Substitutions in a minibinder against a YCII-related domain-containing protein

The target was a YCII-related domain-containing protein from Actinomycetes.

Target sequence: MSHFVYKLVPPRPTFGPGDMSDDEAAVMGRHGAYWSGLLADGTAVVFGPVVDPAGNWGLGIVRADCEDEVRAISAADPAITSGLARVEILPMPVGIGRD

Starting binder sequence: SRLEIRVDERDPHRILIRYRSRSGNEVDITIRIDDDGEITIRRRERRRSRERLTRRERRFLNIVVEWDAYQLRWILAAEREGLPLPLPNIRVR

The predicted pose of the binder on its target:
């Protein structure tokens, strides 16, 4: 079991509280419900938005045995399947955290 | 300093924020979303010293408020579709 960084790249750098349509909010609601399930089953360690001066983005830290398992997660993510956001998956092979 | 954020146990459309600065100032914030998606924010600040909240502290609290209001939009959208509420991401100590 390893860790991976799941970076959710929003449709534009200003995406967030002041810049989101009702349709986009609906997608994010489905995305949030999906990741809440991943958190509850132990797949996700933590997820949430990162406030970044260069443009906000989403972070998930996931447990998986390989990158292909994380790609399967992204293939079912409403933020990705809707076309609202892109994903970048990076290995995190030395994850040190609380049990 | 200390920051507490929680969804109201009796009302998932309400987030309660309490901040205590290192100088002892206290800020209580309530964020609510109604069925039409309208956000309302109520703030109460109690100053316990001559020192005020710093500019950095004020900026941070504004970011927290903005993003917790954003989470309430997720909750409302999820409810409209009958989905599980994304509540774990709102509860922070």
């Amino acid at each position: 079991m390893s860790h991976f960084v799941y970076k959710l790249v929003p449709p534009r750098p200003t995406f967030g509280p002041g810049d989101m349509s009702d349709d986009e909010a609906a997608v994010m609601g489905r995305h949030g419900a999906y990741w809440s399930g991943l958190l509850a089953d132990g797949t996700a360690v933590v997820f949430g938005p990162v406030v970044d001066p260069a443009g906000n983005w989403g972070l998930g830290i996931v447990r998986a045995d390989c990158e292909d398992e994380v790609r399967a997660i992204s293939a079912a993510d409403p933020a990705i399947t809707s076309g609202l956001a892109r994903v970048e998956i990076l290995p995190m092979p030395v994850g040190i955290g609380r049990d | 300093s200390r920051l507490e954020i929680r969804v109201d146990e009796r009302d998932p459309h309400r987030i309660l924020i309490r901040y205590r600065s290192r100088s002892g100032n206290e800020v209580d914030i309530t964020i609510r979303i109604d069925d039409d998606g309208e956000i309302t924010i109520r703030r109460r600040e109690r100053r316990r010293s001559r020192e005020r909240l710093t500019r950095r502290e004020r900026r941070f609290l504004n970011i927290v408020v903005e993003w917790d209001a954003y989470q309430l939009r997720w909750i409302l959208a999820a409810e409209r579709e009958g989905l599980p509420l994304p509540l774990p991401n709102i509860r922070v100590r």

All structures and outcomes described here were predicted by a model, and none was measured in an experiment.

1. R73F. Predicted affinity decreased sharply relative to the starting design, which remained the baseline. From its place on the binder's helix, Arg73 had formed a salt bridge with target Asp22 and a hydrogen bond to the backbone of target Met20. With phenylalanine there, the binder could not be placed reliably on the target. A rigid, nonpolar ring was probably a poor match for a site offering a carboxylate and polar backbone groups.

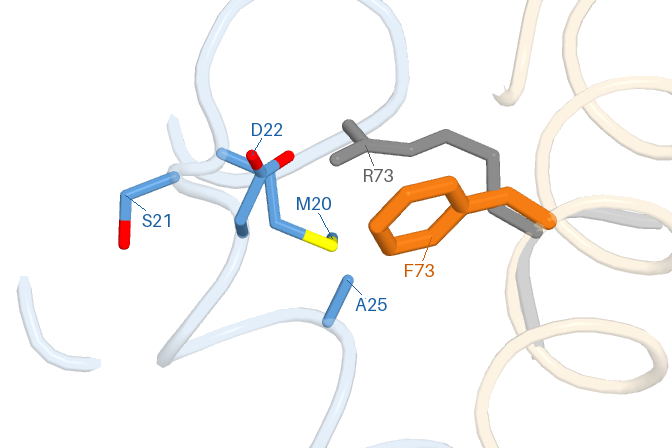
R73F overlaid on the baseline's pose, with the old side chain in gray, the new one in orange, and target Met20, Ser21, Asp22 and Ala25 in blue. Each close-up shows one of several predicted models, with close polar atoms joined by dashes; the text follows the consensus of the predictions, so the two can differ.

2. R73K. This substitution left predicted affinity essentially unchanged, and the baseline kept its arginine. Lysine preserved the positive charge but settled into no consistent interaction with the target. The specific bonds to target Met20 and Asp22 therefore appeared dispensable. That suggested phenylalanine had suffered from more than their loss, and that a flexible, positively charged side chain was enough here.

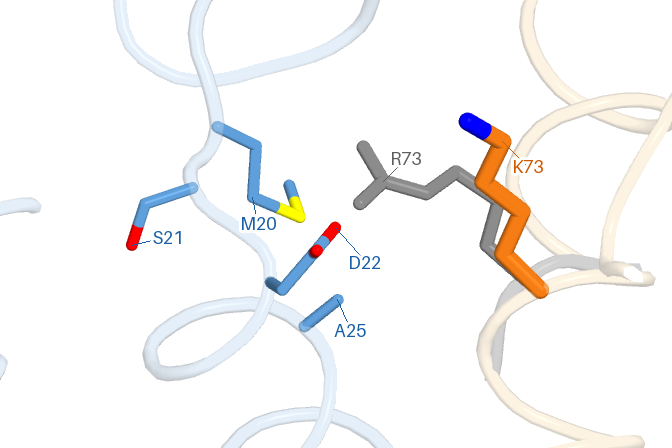
R73K beside target Met20, Ser21, Asp22 and Ala25.

3. W74L. The mutant was a far better predicted binder and became the baseline. Trp74, on the binder's helix, had rested against target Met28, His31 and Gly32. Leucine kept the contact with Met28 and exchanged the others for target Met20 and Ala25. The smaller, branched side chain seemed to fit the nonpolar surface between the target's loop and helix more comfortably than the broad indole could.

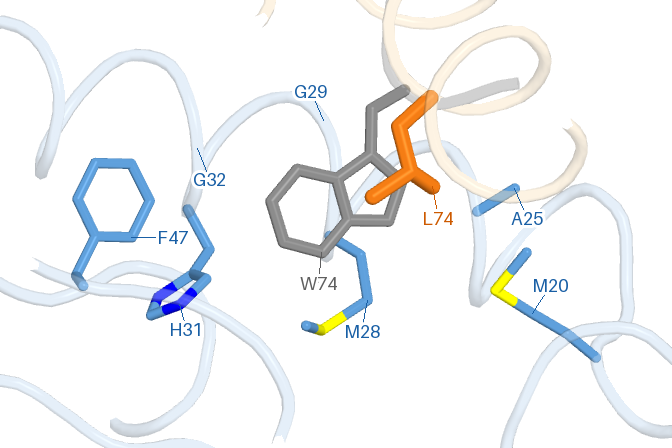
W74L among target residues including Met20, Ala25, Met28, His31 and Gly32.

4. W67Y. A large decrease in predicted affinity followed, so Trp67 stayed. This binder helix residue had spanned a wide patch made of target Gly16, Pro17, Pro49, Val51 and Asn56, whereas the tyrosine mutant had no dependable binding mode. Flat aromatic faces generally pack well against proline rings and glycine backbone. Tyrosine is aromatic too, but its single ring may have covered too little of the patch.

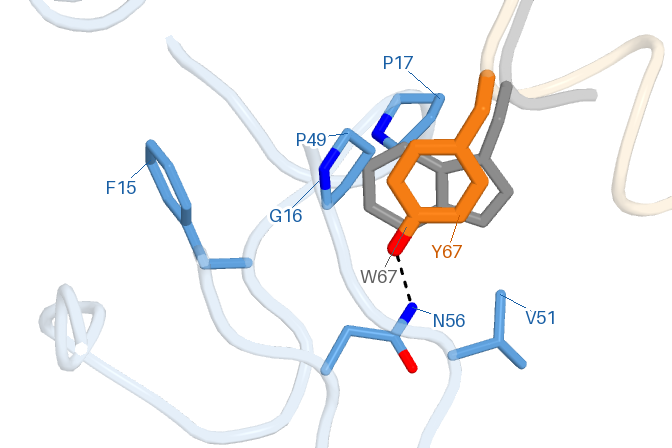
W67Y with target Phe15, Gly16, Pro17, Pro49, Val51 and Asn56.

5. Y70S. Serine made a much poorer predicted binder, and the baseline did not change. Binder Tyr70, a helical turn along from Trp67, had lain against Gly16, Pro17 and Met20 in the target's loop. The mutant's modelled complex was too uncertain to read contacts from. A short, polar side chain would be expected to leave this largely nonpolar surface uncovered.

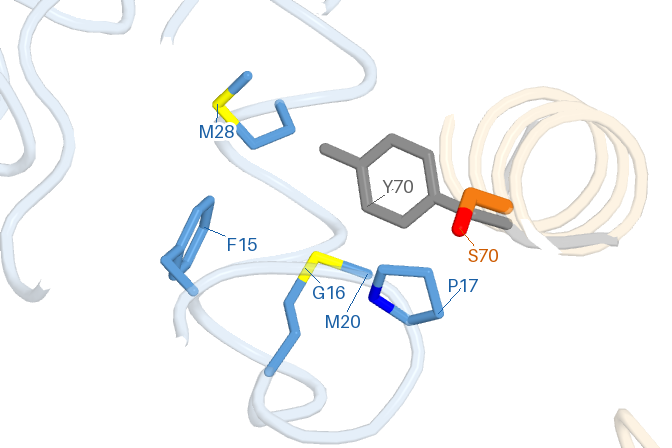
Y70S superimposed on the baseline's pose, near target Phe15, Gly16, Pro17, Met20 and Met28.

6. A78M. Predicted affinity decreased steeply, and the substitution was dropped. Ala78 on the binder's helix had sat directly against Gly29 on the target's helix, and with methionine no convincing docked arrangement emerged. Because glycine has no side chain, an alanine facing it lets two helices approach very closely. There was probably no room at that spot for a long side chain, even a flexible one.

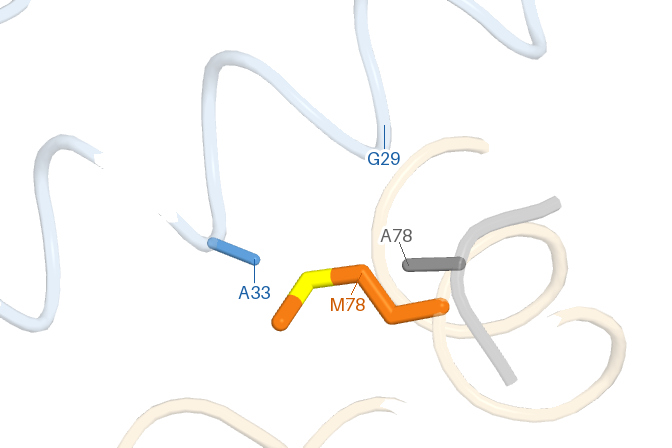
A78M opposite target Gly29 and Ala33.

7. Y70H. The result was a far poorer predicted binder, leaving Tyr70 in the baseline. Tyrosine's packing with target Gly16, Pro17 and Met20 gave way to a complex with no well-defined geometry. Histidine retained a flat ring, so a ring alone was evidently insufficient. Its smaller size and more polar character may have suited the target's proline and methionine badly, in keeping with the serine result.

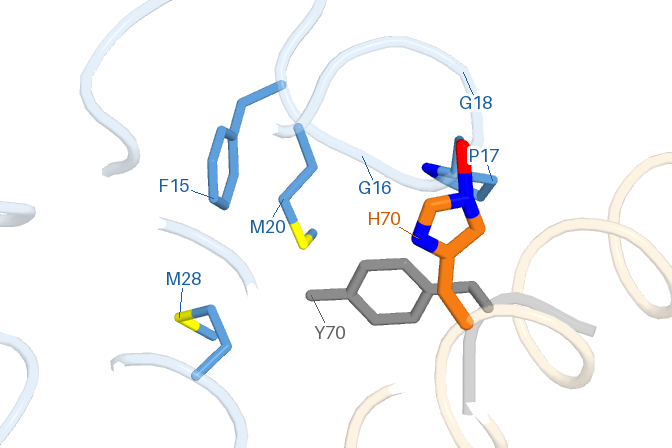
Y70H alongside target residues including Gly16, Pro17, Gly18 and Met20.

8. L74A. This mutant showed a large decrease in predicted affinity, and Leu74 was retained. Where leucine had nestled against target Met20, Ala25 and Met28, alanine only grazed target Gly29. Its neighbours were affected as well: binder Tyr70 lost contact with target Gly16, and binder Arg73 lost both its packing and its backbone hydrogen bond with target Met20. Taken with the tryptophan comparison, this suggested that position 74 needed a medium-sized hydrophobic group to seat the helix.

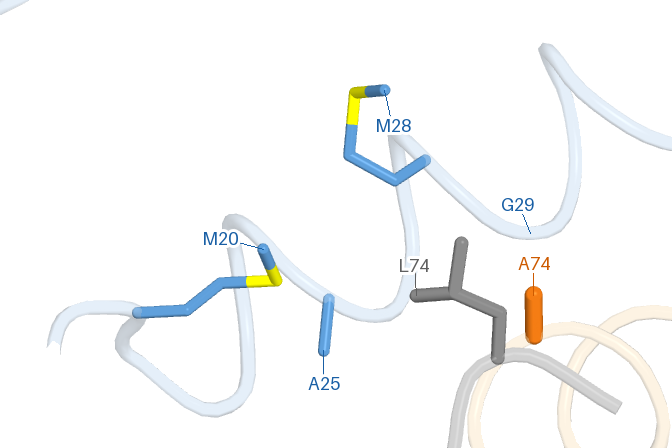
L74A facing target Met20, Ala25, Met28 and Gly29.

9. L85Y. Predicted affinity increased, and Tyr85 joined Leu74 in the baseline. Position 85 lay in the loop after the binder's helix, where leucine had made only glancing contact with target Ser36. Tyrosine showed no persistent target contact in this mutant, so the contacts did not explain the gain. An effect on the shape of the binder's loop was possible but remained a guess.

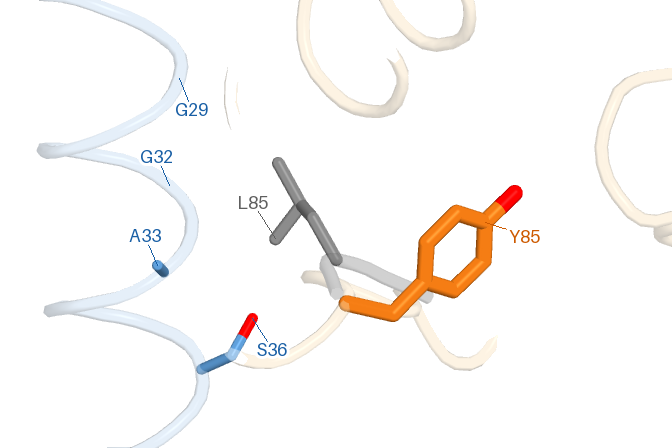
L85Y with target Gly29, Gly32, Ala33 and Ser36.

10. A78S. Compared with the baseline, this was a much poorer predicted binder, and alanine stayed. The snug contact with target Gly29 became marginal. Further along the binder's helix, Arg73 lost its hydrogen bond and packing with target Met20 and its salt bridge with target Asp22. Since lysine had managed without such bonds, their loss may have been a symptom of a shifted helix. Even an added hydroxyl, which is costly to bury without a partner, seemed too much for this tight spot.

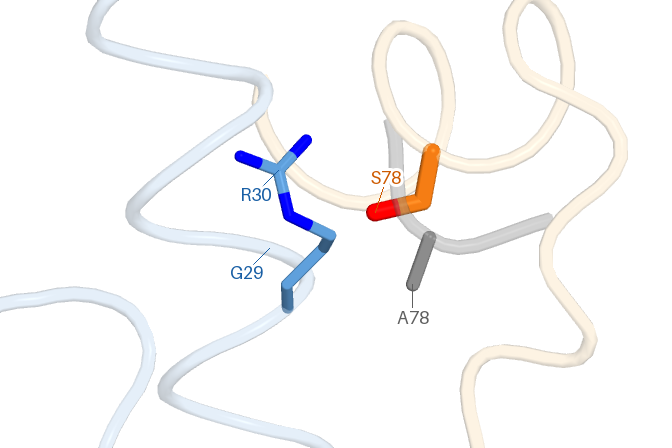
A78S next to target Gly29 and Arg30.

11. Y70L. Leucine gave a better predicted binder, which became the baseline. It touched the same target residues as tyrosine had, namely Gly16, Pro17 and Met20, while binder Arg73 and Leu74 both stopped packing against target Met20. The contacts alone therefore did not account for the improvement. Position 70 plainly did not require a ring or a hydroxyl, and a compact, wholly nonpolar side chain may have matched the target's loop more closely.

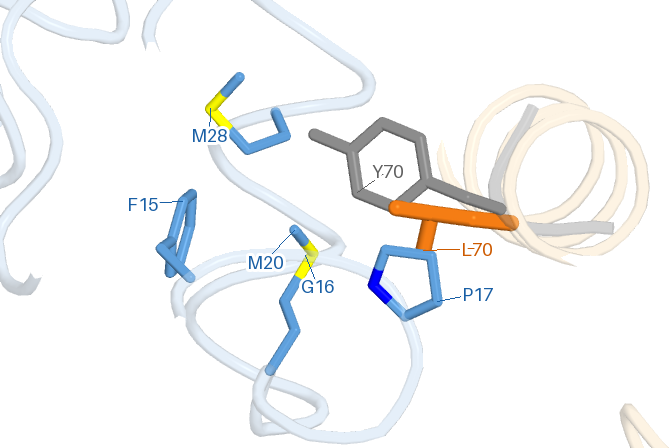
Y70L beside target Phe15, Gly16, Pro17, Met20 and Met28.

12. L70A. Shortening the side chain decreased predicted affinity, so Leu70 was carried forward. Alanine still reached target Pro17 but fell short of target Gly16 and Met20, and the lost packing was the likely cause. The penalty was milder than those of serine and histidine, which fitted a preference for nonpolar groups here, although those mutants had been compared with an earlier baseline.

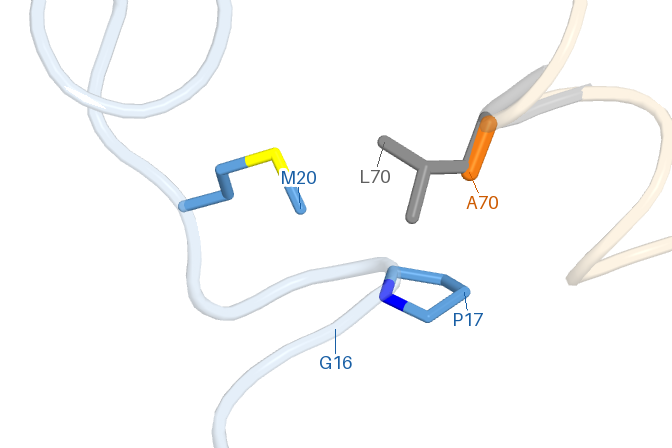
L70A with target Gly16, Pro17 and Met20.

13. E81Y. There was a marked decrease in predicted affinity, and the baseline kept Glu81. Near the end of the binder's helix, this glutamate had lain along target Arg30 and formed a salt bridge with it. The tyrosine mutant yielded no trustworthy placement on the target. Tyrosine can stack against arginine but offers no opposite charge, so the missing carboxylate, the extra bulk or both may have been responsible.

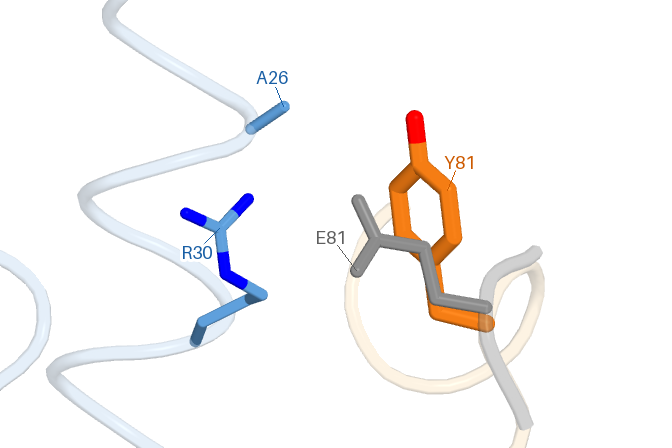
E81Y near target Ala26 and Arg30.

14. W67L. The mutant proved a far poorer predicted binder and was set aside. Tryptophan's broad contact with target Gly16, Pro17, Pro49, Val51 and Asn56 was replaced by an uncertain binding orientation. Neither tyrosine's aromatic ring nor leucine's hydrophobicity had been enough, which pointed to a need for the large, flat indole itself. The same exchange had helped at binder position 74, showing how much a substitution depended on the surface it faced.

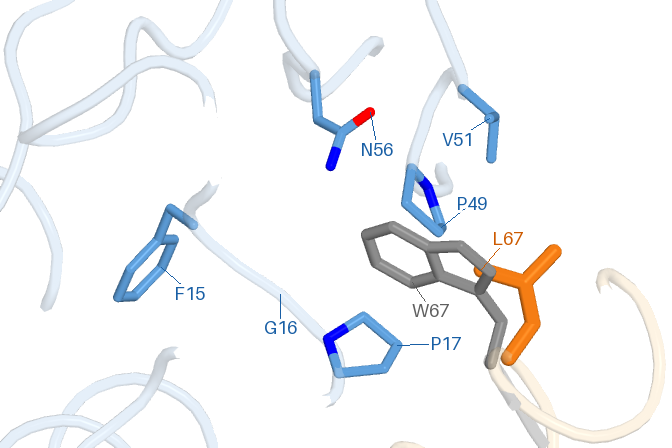
W67L laid over the baseline's pose, with target Phe15, Gly16, Pro17, Pro49, Val51 and Asn56.

15. R56E. Predicted affinity held about level, and Arg56 remained in the baseline. This position lay on the binder's helix away from the interface, and neither arginine nor glutamate engaged the target in any lasting way. That distance probably explained why even a full charge reversal made so little difference.

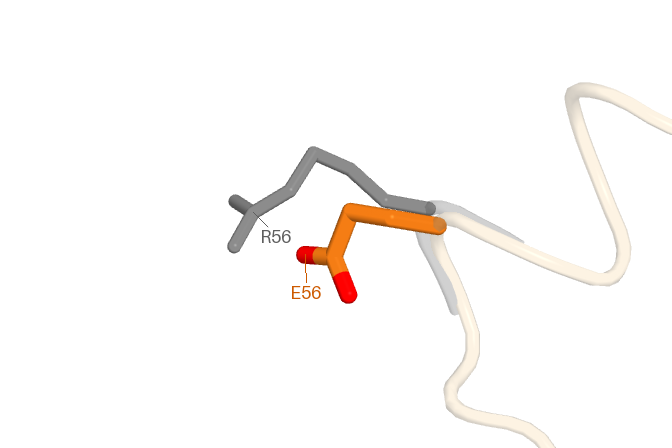
R56E on the binder, with no target residue near enough to be drawn.

16. P86Y. The substitution greatly decreased predicted affinity, and proline was kept. Pro86, in the binder's loop, had contacted target Gly32 in the starting design and rested on target Ser36 in the current baseline. With tyrosine, the binder's position on the target was unresolved. Proline restricts the backbone and may have held the loop in shape, or the larger ring may have crowded the target's helix. This mutant could not separate the two explanations.

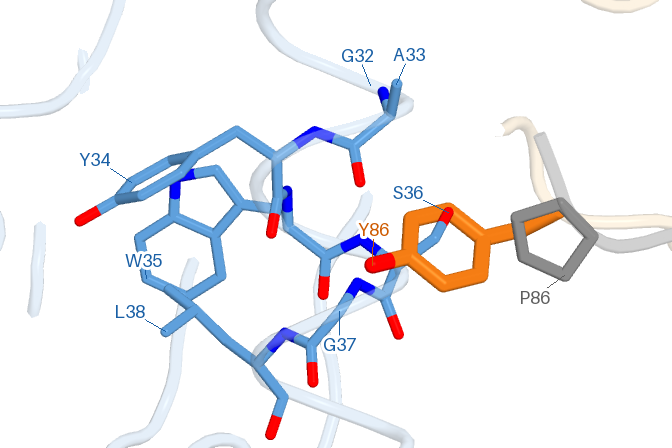
P86Y overlaid on the baseline's pose, beside the target stretch from Gly32 to Leu38.

The best design overall was mutant 11, which carried W74L, L85Y and Y70L. It was a far better predicted binder than the starting design, and its interface was modelled with confidence.

Final binder sequence: SRLEIRVDERDPHRILIRYRSRSGNEVDITIRIDDDGEITIRRRERRRSRERLTRRERRFLNIVVEWDALQLRLILAAEREGLPYPLPNIRVR

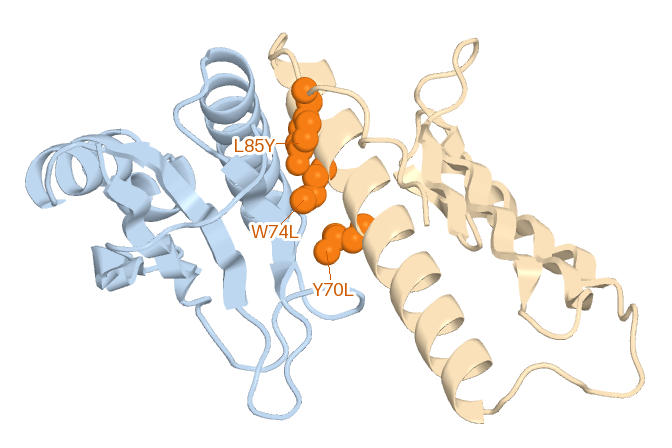
The whole final complex, with the target in pale blue, the binder in pale orange, and the substituted side chains Leu70, Leu74 and Tyr85 as orange spheres.

Against this target, the predictions favored a binder helix with a nonpolar face whose side chains were sized to their sites. They called for a large, flat Trp67 across the target patch around Pro17, Pro49 and Val51. Medium-sized aliphatic groups did best in the middle, with Leu70 on target Gly16, Pro17 and Met20, and Leu74 on target Ala25 and Met28. Opposite target Gly29, the small, nonpolar Ala78 was preferred.

Around that core, the predictions favored complementary charges: binder Glu81 against target Arg30, and arginine or lysine at binder position 73, near target Asp22. In the binder's loop they favored Pro86 and Tyr85, the latter lying against target Gly32 in the final model, though the source of its benefit was unclear. Binder Glu66 and Leu83 also touched the target but were never varied. The binder changes to avoid, by these predictions, were shrinking position 67, putting polar or very small residues at 70, placing phenylalanine at 73, overfilling or underfilling 74, adding bulk or polarity at 78, and replacing Glu81 or Pro86 with tyrosine.